The target is the BlaI/MecI/CopY family transcriptional regulator from Massilistercora timonensis.

Target sequence: MRKLTQKQLEVMKVLWDHNKPMISSEIEKSNPSFNTNTVQTCLRELLKKDYIQVADIVYSGTVLTRSYLPTFTKTEYLEEACNDIMGNGHDSFSLCASLIKEQTNMDDLAELEKMIEKRKLELKHD

Starting binder sequence: GPSLYRFYFEEEEEEEEEDGKKYKFGFYENDKDEVEFFLIDAETGDELIVGPLAVSDPEDVTETDKILIKRRFREFAKNDYEIEIELD

The predicted pose of the binder on its target:
Amino acid sequence: MRKLTQKQLEVMKVLWDHNKPMISSEIEKSNPSFNTNTVQTCLRELLKKDYIQVADIVYSGTVLTRSYLPTFTKTEYLEEACNDIMGNGHDSFSLCASLIKEQTNMDDLAELEKMIEKRKLELKHD
Amino acid sequence: GPSLYRFYFEEEEEEEEEDGKKYKFGFYENDKDEVEFFLIDAETGDELIVGPLAVSDPEDVTETDKILIKRRFREFAKNDYEIEIELD
Repeated sequence: MRKLTQKQLEVMKVLWDHNKPMISSEIEKSNPSFNTNTVQTCLRELLKKDYIQVADIVYSGTVLTRSYLPTFTKTEYLEEACNDIMGNGHDSFSLCASLIKEQTNMDDLAELEKMIEKRKLELKHD
Repeated sequence: GPSLYRFYFEEEEEEEEEDGKKYKFGFYENDKDEVEFFLIDAETGDELIVGPLAVSDPEDVTETDKILIKRRFREFAKNDYEIEIELD
């Protein structure tokens, strides 16, 4: 399971929600609790772990500046965390039921139903 | 105290374009402890300096950084100097 400190997680959340390359000054402005040193330290550590990548280098004024993207999605991270915590089918079923109950988009429900039908067919074939 | 300069030169692939002009890509740590990237005209030794990277010591420059900076250099050479160069 990928490990993130609280500050690193907050930086990752900004990157995941923006969904476009971000430079450090944009990341700083997204959260009032961020300062330059904290963001730079987080970015350096996240880059070293390959949790983020340099997506482009752009000018910020006269200075070339790295812009960043995550190397994995928020969904992938949550899936890993859930798998690491949940060990039995009851916890997994309860979570799935709860998330389905909260769905309000009929197209998403139809897609979930399709995934369930596909899985049932796979189990019959095994 | 004294500035620690480290010159990093990468010979780029020879260009087979219209005039066969060659360039060398490099970077060094300047007097402000910033990494500066530049092109050298291989024939004259003249420097085209594109500018500092927002960080750091040369050890922090990655291969991805070099690729992206080379892409930016091609854009500047074309737009600002009307020179078409090939950098890998």

All structures and binding outcomes described here are computed, and none has been measured.

## Binder position 50

With isoleucine in place of Val50, the modelled complex seems more loosely bound. The strand residue Val50 lies against target Tyr59 and Leu64, and its backbone hydrogen-bonds to that tyrosine. The mutant cannot be placed reliably on the target, so there may be little room here for an extra carbon. Val50 stays.

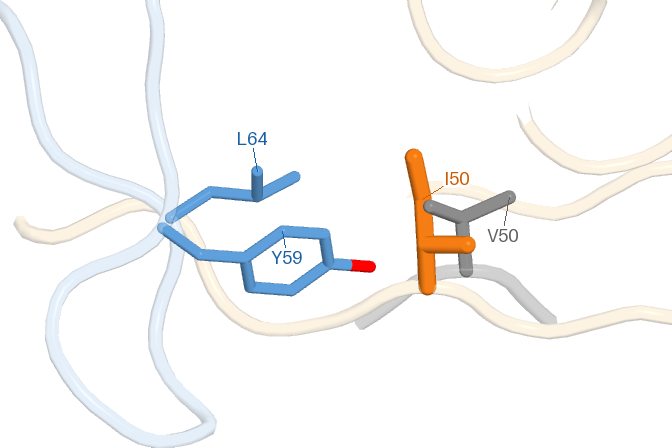
Isoleucine in place of binder Val50 near target Tyr59 and Leu64, with the old side chain in gray, the new one in orange and target residues in blue. Dashes in these pictures mark polar contacts in a single prediction; the discussion ignores those that don't recur across predictions.

## Binder positions 9, 54, 57 and 67

The verdict on isoleucine in place of Phe9, aspartate in place of Ala54, serine in place of Asp57 and lysine in place of Ile67 is improved predicted binding. Only loop position 54 touches the target steadily, keeping its backbone hydrogen bond to the backbone of target Leu64. The gains appear elsewhere: binder Pro52 meets target Val63, binder Phe73 meets target Leu64, and binder Arg71 forms a salt bridge with target Asp56. The binder may sit slightly differently, but no single substitution can be credited. All four are carried forward.

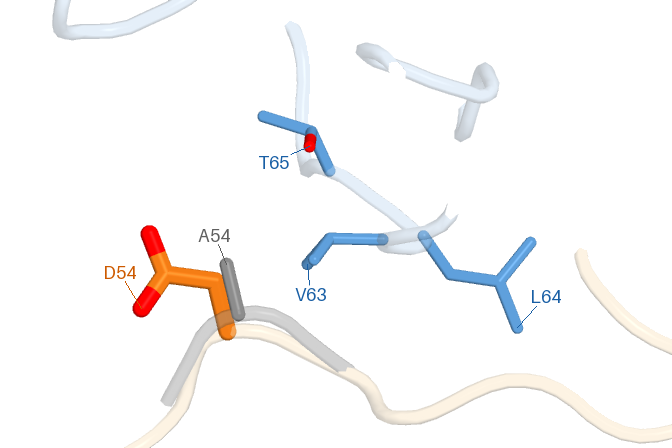
Aspartate in place of binder Ala54, with target Val63, Leu64 and Thr65.

## Binder position 68

The binder with phenylalanine in place of Leu68 is predicted to be a hit comparable to the best design so far. From the helix, leucine rests on target Val54, Asp56 and Ile57, and the ring also reaches target Ala55. This stretch of target strand appears to accept either hydrophobic side chain without rewarding the larger one. Leu68 is retained.

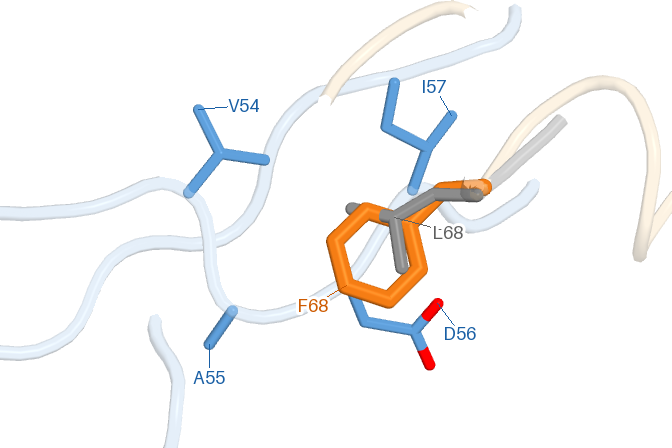
Phenylalanine in place of binder Leu68, with target Val54, Ala55, Asp56 and Ile57.

## Binder position 53

As a result of valine in place of Leu53, predicted affinity decreases. This loop leucine nestles against target Ile57 and Leu64, whereas the mutant has no dependable bound arrangement. Valine is also hydrophobic, but it is shorter and branches next to the backbone, so it probably cannot cover the same surface. The substitution is dropped.

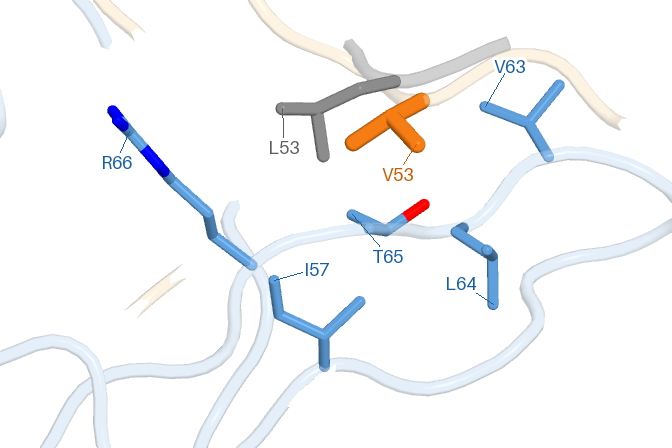
Valine in place of binder Leu53, with target Ile57 and Val63 through Arg66.

## Binder positions 51, 52, 65 and 71

If the binder receives alanine in place of Gly51, arginine in place of Pro52, glutamate in place of Asp65 and tyrosine in place of Arg71, the target is predicted to find it a far looser partner. Before the change, binder Gly51 only grazes the target, while binder Pro52 contacts target Val63 and pairs its backbone with target Leu64. Binder Asp65 and Arg71 form salt bridges with target Arg66 and Asp56, respectively.

The mutant settles into no clear position. Losing the proline ring or the charge at binder position 71 could be responsible, but the effects cannot be separated. None of the four is kept.

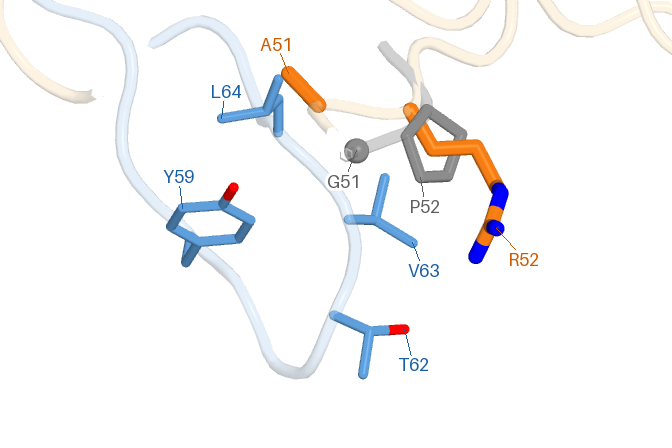
Arginine in place of binder Pro52 and alanine in place of Gly51, overlaid on the earlier pose with target Tyr59, Thr62, Val63 and Leu64.

## Binder position 62

With aspartate in place of Thr62, the predicted complex seems more loosely bound. This loop threonine only brushes target Arg66, and a negative charge might be expected to suit an arginine neighbor. Yet the mutant's placement becomes uncertain, which the contacts do not explain. The binder keeps Thr62.

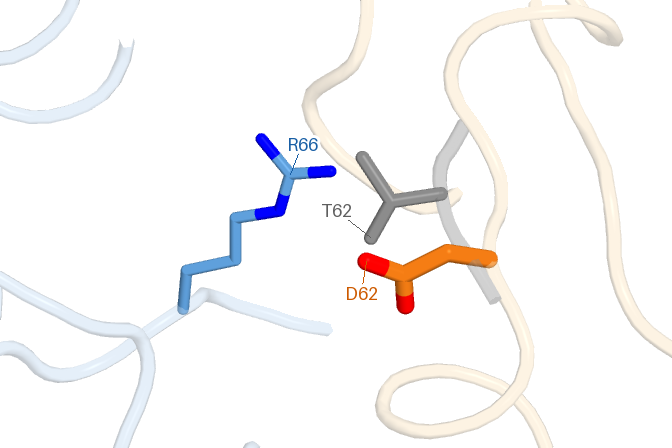
Aspartate in place of binder Thr62, with target Arg66.

## Binder position 53 with proline

The verdict on proline in place of Leu53 is greatly reduced predicted binding. The leucine's packing against target Ile57 and Leu64 gives way to an unresolved interface. Proline, like valine, has little reach. It also constrains the backbone between binder residues 52 and 54, which both hydrogen-bond to target Leu64, and this may explain the larger loss. Leu53 remains.

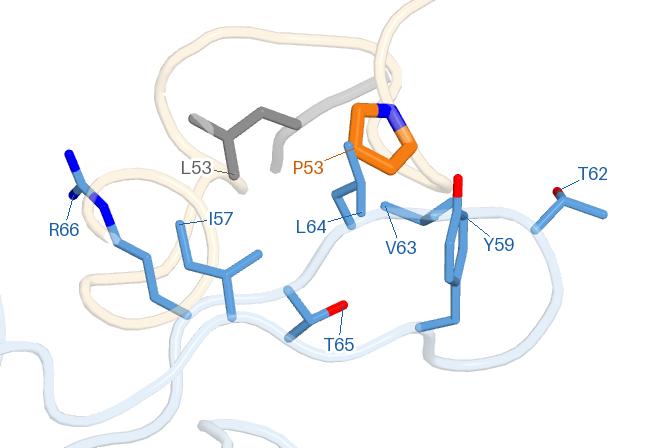
Proline in place of binder Leu53, overlaid on the earlier pose with target Ile57, Tyr59 and Thr62 through Arg66.

## Binder position 51

The binder with alanine in place of Gly51 is predicted to be a stronger hit than the best design so far. Glycine makes only glancing contact with target Tyr59, Thr62 and Leu64, while alanine sits against the tyrosine and leucine. Its methyl group plausibly fills a small hydrophobic gap and may steady the strand. The loss in the earlier mutant containing Ala51 therefore probably arises from the accompanying substitutions. Ala51 is carried forward.

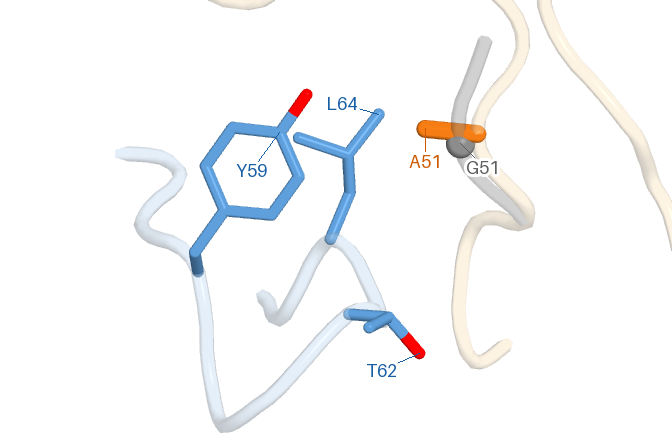
Alanine in place of binder Gly51, with target Tyr59, Thr62 and Leu64.

## Binder position 76

As a result of isoleucine in place of Phe76, computed affinity increases. This helix phenylalanine has no consistent contact with the target, but isoleucine leans on target Tyr59. The smaller, branched side chain seems to fit better beside the aromatic ring, adding nonpolar contact with a residue that binder Ala51 also touches. Ile76 is adopted.

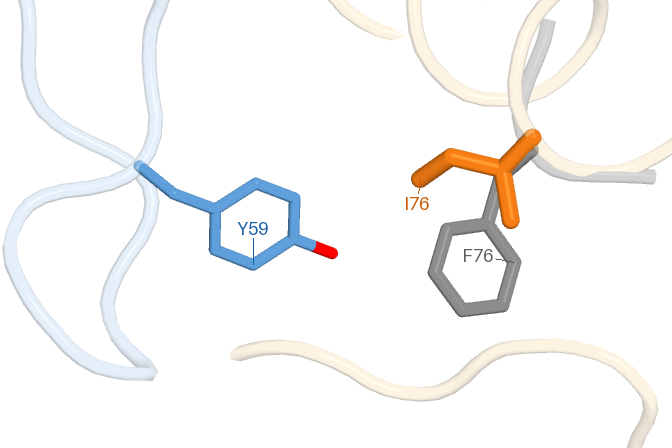
Isoleucine in place of binder Phe76, with target Tyr59.

## Binder position 11

If lysine is engineered in place of Glu11, the target is expected to find the binder an essentially unchanged partner. Neither side chain at this site in the first strand engages the target, which probably explains why reversing the charge matters so little. Glu11 stays.

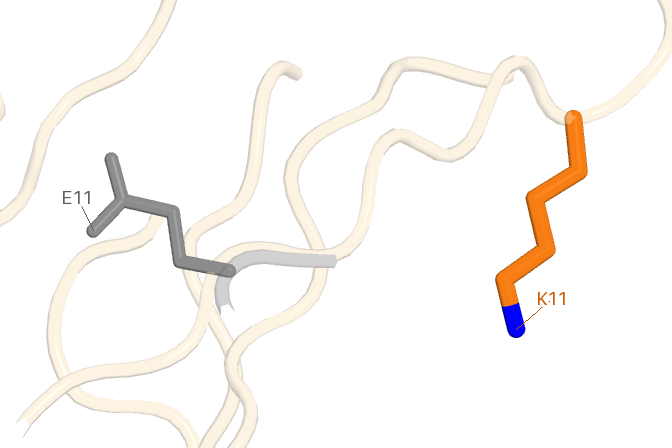
Lysine in place of binder Glu11, with the old binder overlaid on the new pose and no target residue close enough to draw.

## Binder positions 8, 24 and 54

With isoleucine in place of Tyr8, arginine in place of Lys24 and glutamine in place of Asp54, the modelled complex seems about as tightly bound. Binder positions 8 and 24 make no lasting target contact. Gln54 preserves the backbone pairing with target Leu64, and it also touches and hydrogen-bonds to target Thr65. That addition brings no net gain in this combination, perhaps because a hydrogen bond at the surface largely replaces one with water. The mutant is not adopted.

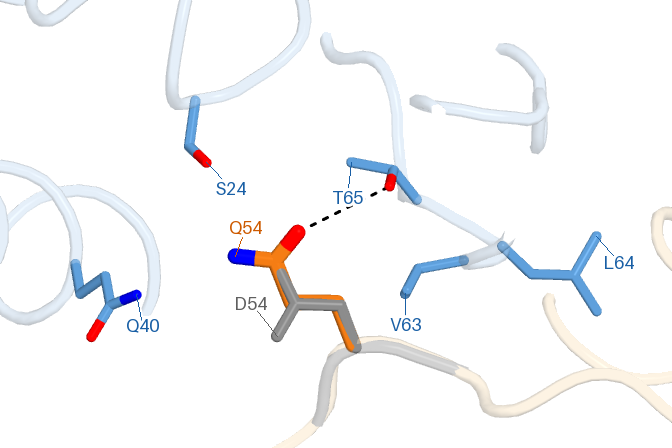
Glutamine in place of binder Asp54, with target Ser24, Gln40, Val63, Leu64 and Thr65.

## Binder positions 53, 56 and 76

The verdict on alanine in place of Leu53, glycine in place of Ser56 and proline in place of Ile76 is much weaker predicted binding. Binder Leu53 covers target Ile57 and Leu64, binder Ile76 meets target Tyr59, and binder Ser56 merely skims target Arg44. No trustworthy complex emerges for the mutant. Alanine removes most of a hydrophobic side chain, glycine may loosen the loop and proline may disrupt the helix, so any of them could contribute. All three are discarded.

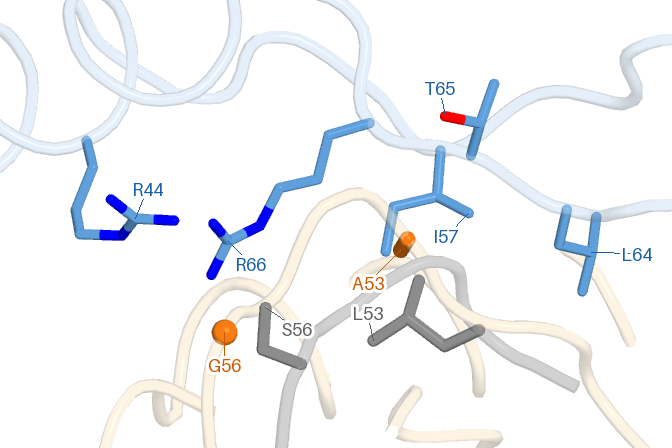
Alanine in place of binder Leu53 and glycine in place of Ser56, with target Arg44, Ile57, Leu64, Thr65 and Arg66.

## Binder positions 51, 60, 65 and 72

The binder with aspartate in place of Ala51, asparagine in place of Asp60, proline in place of Asp65 and lysine in place of Arg72 is predicted to be a far weaker hit than the best design so far. Binder Asp60 and Asp65 hold target Arg66 through a backbone hydrogen bond and a salt bridge, respectively. Binder Arg72 pairs with target Asp56 and hydrogen-bonds to the backbone of target Ile57.

The mutant's binding mode is undefined. Placing a charge where Ala51 meets target Tyr59 and Leu64 is a plausible cause, as is removing the acid at binder position 65, but neither is tested alone. The set is rejected.

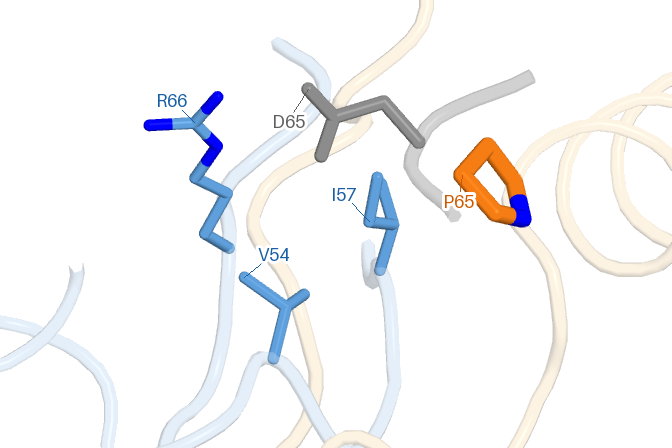
Proline in place of binder Asp65, overlaid on the earlier pose with target Val54, Ile57 and Arg66.

## Binder position 70

As a result of methionine in place of Lys70, predicted affinity holds. Although this position belongs to the helix that lies against the target, neither side chain makes steady contact, so the new hydrophobic group apparently has nothing to bind. Lys70 is retained.

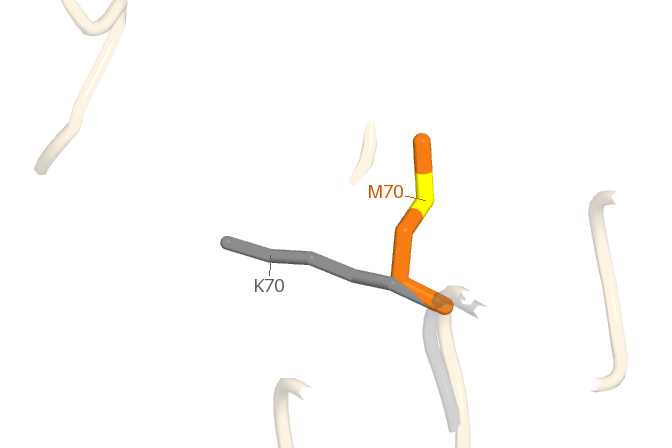
Methionine in place of binder Lys70, with no target residue close enough to draw.

## Binder positions 55, 60, 61 and 65

If the binder is given leucine in place of Val55, glutamate in place of Asp60, leucine in place of Val61 and glutamate in place of Asp65, the target is predicted to find it a much looser partner. Binder Asp60 and Asp65 engage target Arg66, Val55 lightly touches it, and Val61 has no regular target contact. The mutant cannot be positioned with any certainty. Each substitution keeps the chemistry but lengthens the side chain, so together they may crowd or reshape the loop leading into the helix. None is carried forward.

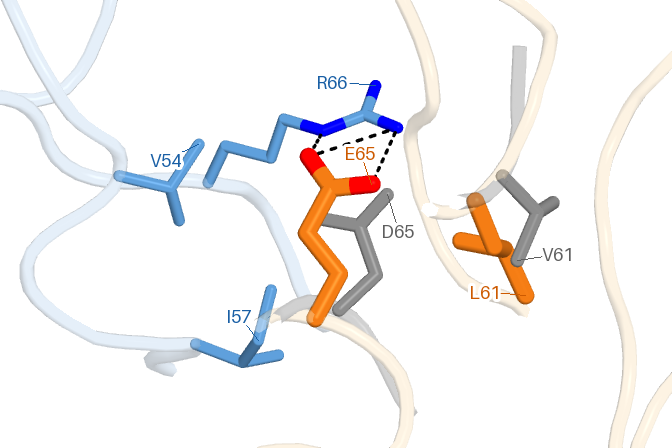
Glutamate in place of binder Asp65 and leucine in place of Val61, with target Val54, Ile57 and Arg66.

## Binder positions 52, 54 and 72

With arginine in place of Pro52, serine in place of Asp54 and aspartate in place of Arg72, the computed complex seems far more loosely bound. Binder residues 52 and 54 supply the backbone pairing with target Leu64, and the mutant yields no reliable interface. Aspartate at binder position 72 would turn the salt bridge with target Asp56 into a likely repulsion. Arg52 also appears in an earlier mutant with a large predicted loss, so the cause remains open. The best design so far stands.

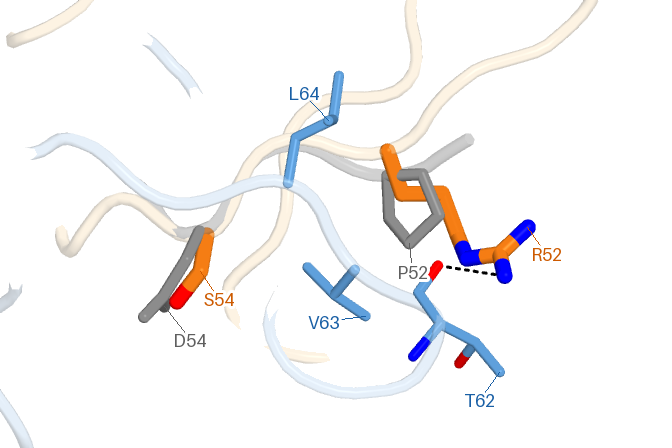
Arginine in place of binder Pro52 and serine in place of Asp54, with target Thr62, Val63 and Leu64.

## Binder positions 54, 55 and 65

The verdict on tyrosine in place of Asp54, aspartate in place of Val55 and glutamate in place of Asp65 is essentially unchanged predicted binding. Binder Tyr54 keeps the backbone pairing with target Leu64, hydrogen-bonds to target Gln40 and contacts target Thr65. Binder Asp55 also meets Gln40, and both residues make backbone hydrogen bonds to target Arg66. Binder Glu65 preserves the salt bridge to that arginine and the contact with target Ile57, so glutamate can be tolerated here.

Binder Leu53 extends to target Thr65 and Arg66, but binder Asp60 loses its bond to Arg66 and binder Leu68 leaves target Val54. Gains and losses appear to cancel, and the mutant is set aside.

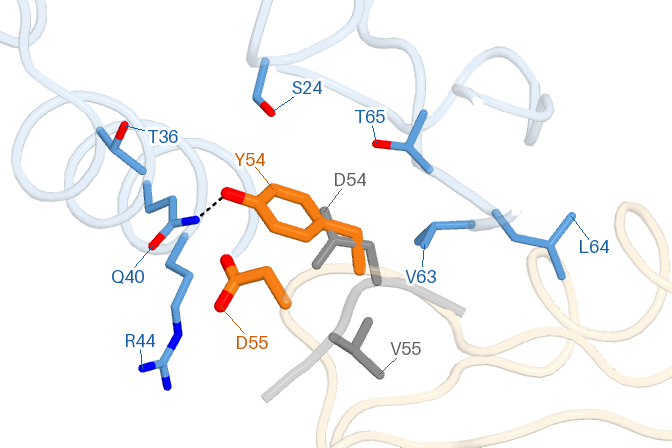
Tyrosine in place of binder Asp54 and aspartate in place of Val55, with target residues including Gln40, Leu64 and Thr65.

## Binder positions 31, 53 and 88

The binder with lysine in place of Asp31, phenylalanine in place of Leu53 and glutamine in place of Asp88 is predicted to be a stronger hit than the best design so far. Binder positions 31 and 88 have no persistent target contact before or after. Phe53 maintains the packing against target Ile57 and Leu64 and extends it to target Arg66. A benefit from the larger ring would fit the losses seen with smaller residues here, but it cannot be separated from the removal of two negative charges. All three substitutions are kept.

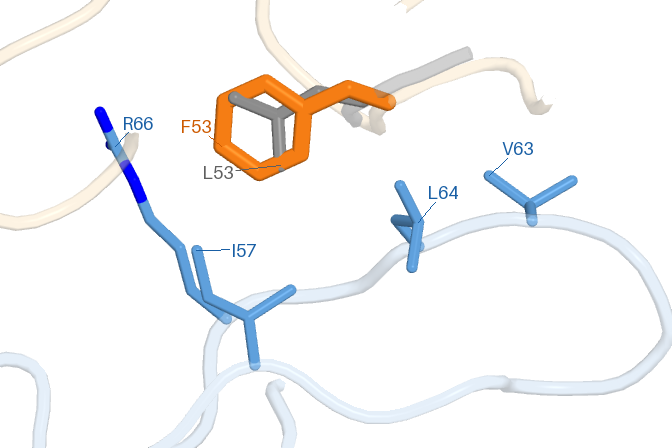
Phenylalanine in place of binder Leu53, with target Ile57, Val63, Leu64 and Arg66.

## The resulting design

This last mutant is the best overall. It has a confidently modelled interface and is predicted to bind far better than the starting binder, from which it differs by Ile9, Lys31, Ala51, Phe53, Asp54, Ser57, Lys67, Ile76 and Gln88.

Final binder sequence: GPSLYRFYIEEEEEEEEEDGKKYKFGFYENKKDEVEFFLIDAETGDELIVAPFDVSSPEDVTETDKKLIKRRFREIAKNDYEIEIELQ

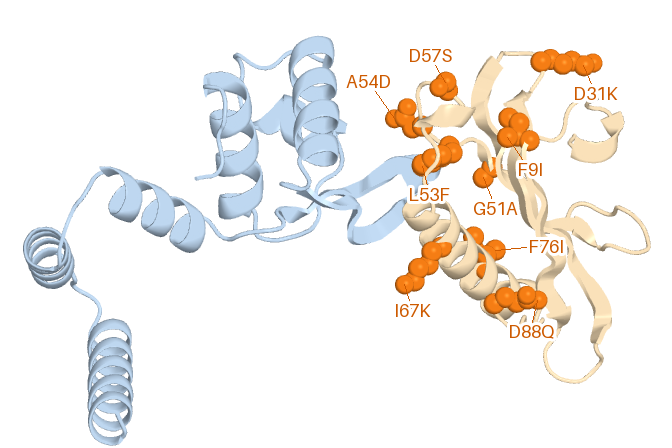
The whole final complex, with the target in pale blue, the binder in pale orange and side chains that differ from the start as orange spheres.

## What the target wants

The predictions favor a binder that covers target Ile57, Tyr59 and Leu64 with well-fitted hydrophobic side chains. That means a small alanine at binder position 51, a large leucine or phenylalanine at 53 and isoleucine at 76, supported by binder Leu68, Ile69 and Phe73. Binder Pro52 rests on target Val63, and residues 52 and 54 pair their backbones with target Leu64. The side chain at binder position 54 can vary considerably.

Around this core, the favored designs have complementary charges. Binder Arg71 and Arg72 face target Asp56, while an acid at binder position 65 faces target Arg66, helped by the backbone of binder Asp60.

The predictions argue against valine or proline at binder position 53, isoleucine at 50 and aspartate at 62. With less certainty, since these changes occur only in combinations, they also disfavor a charge at 51, replacing Pro52, losing the salt bridges, proline in the helix and lengthening several residues near target Arg66 at once. Extra contacts alone, as at binder positions 54 and 68, do not ensure tighter predicted binding.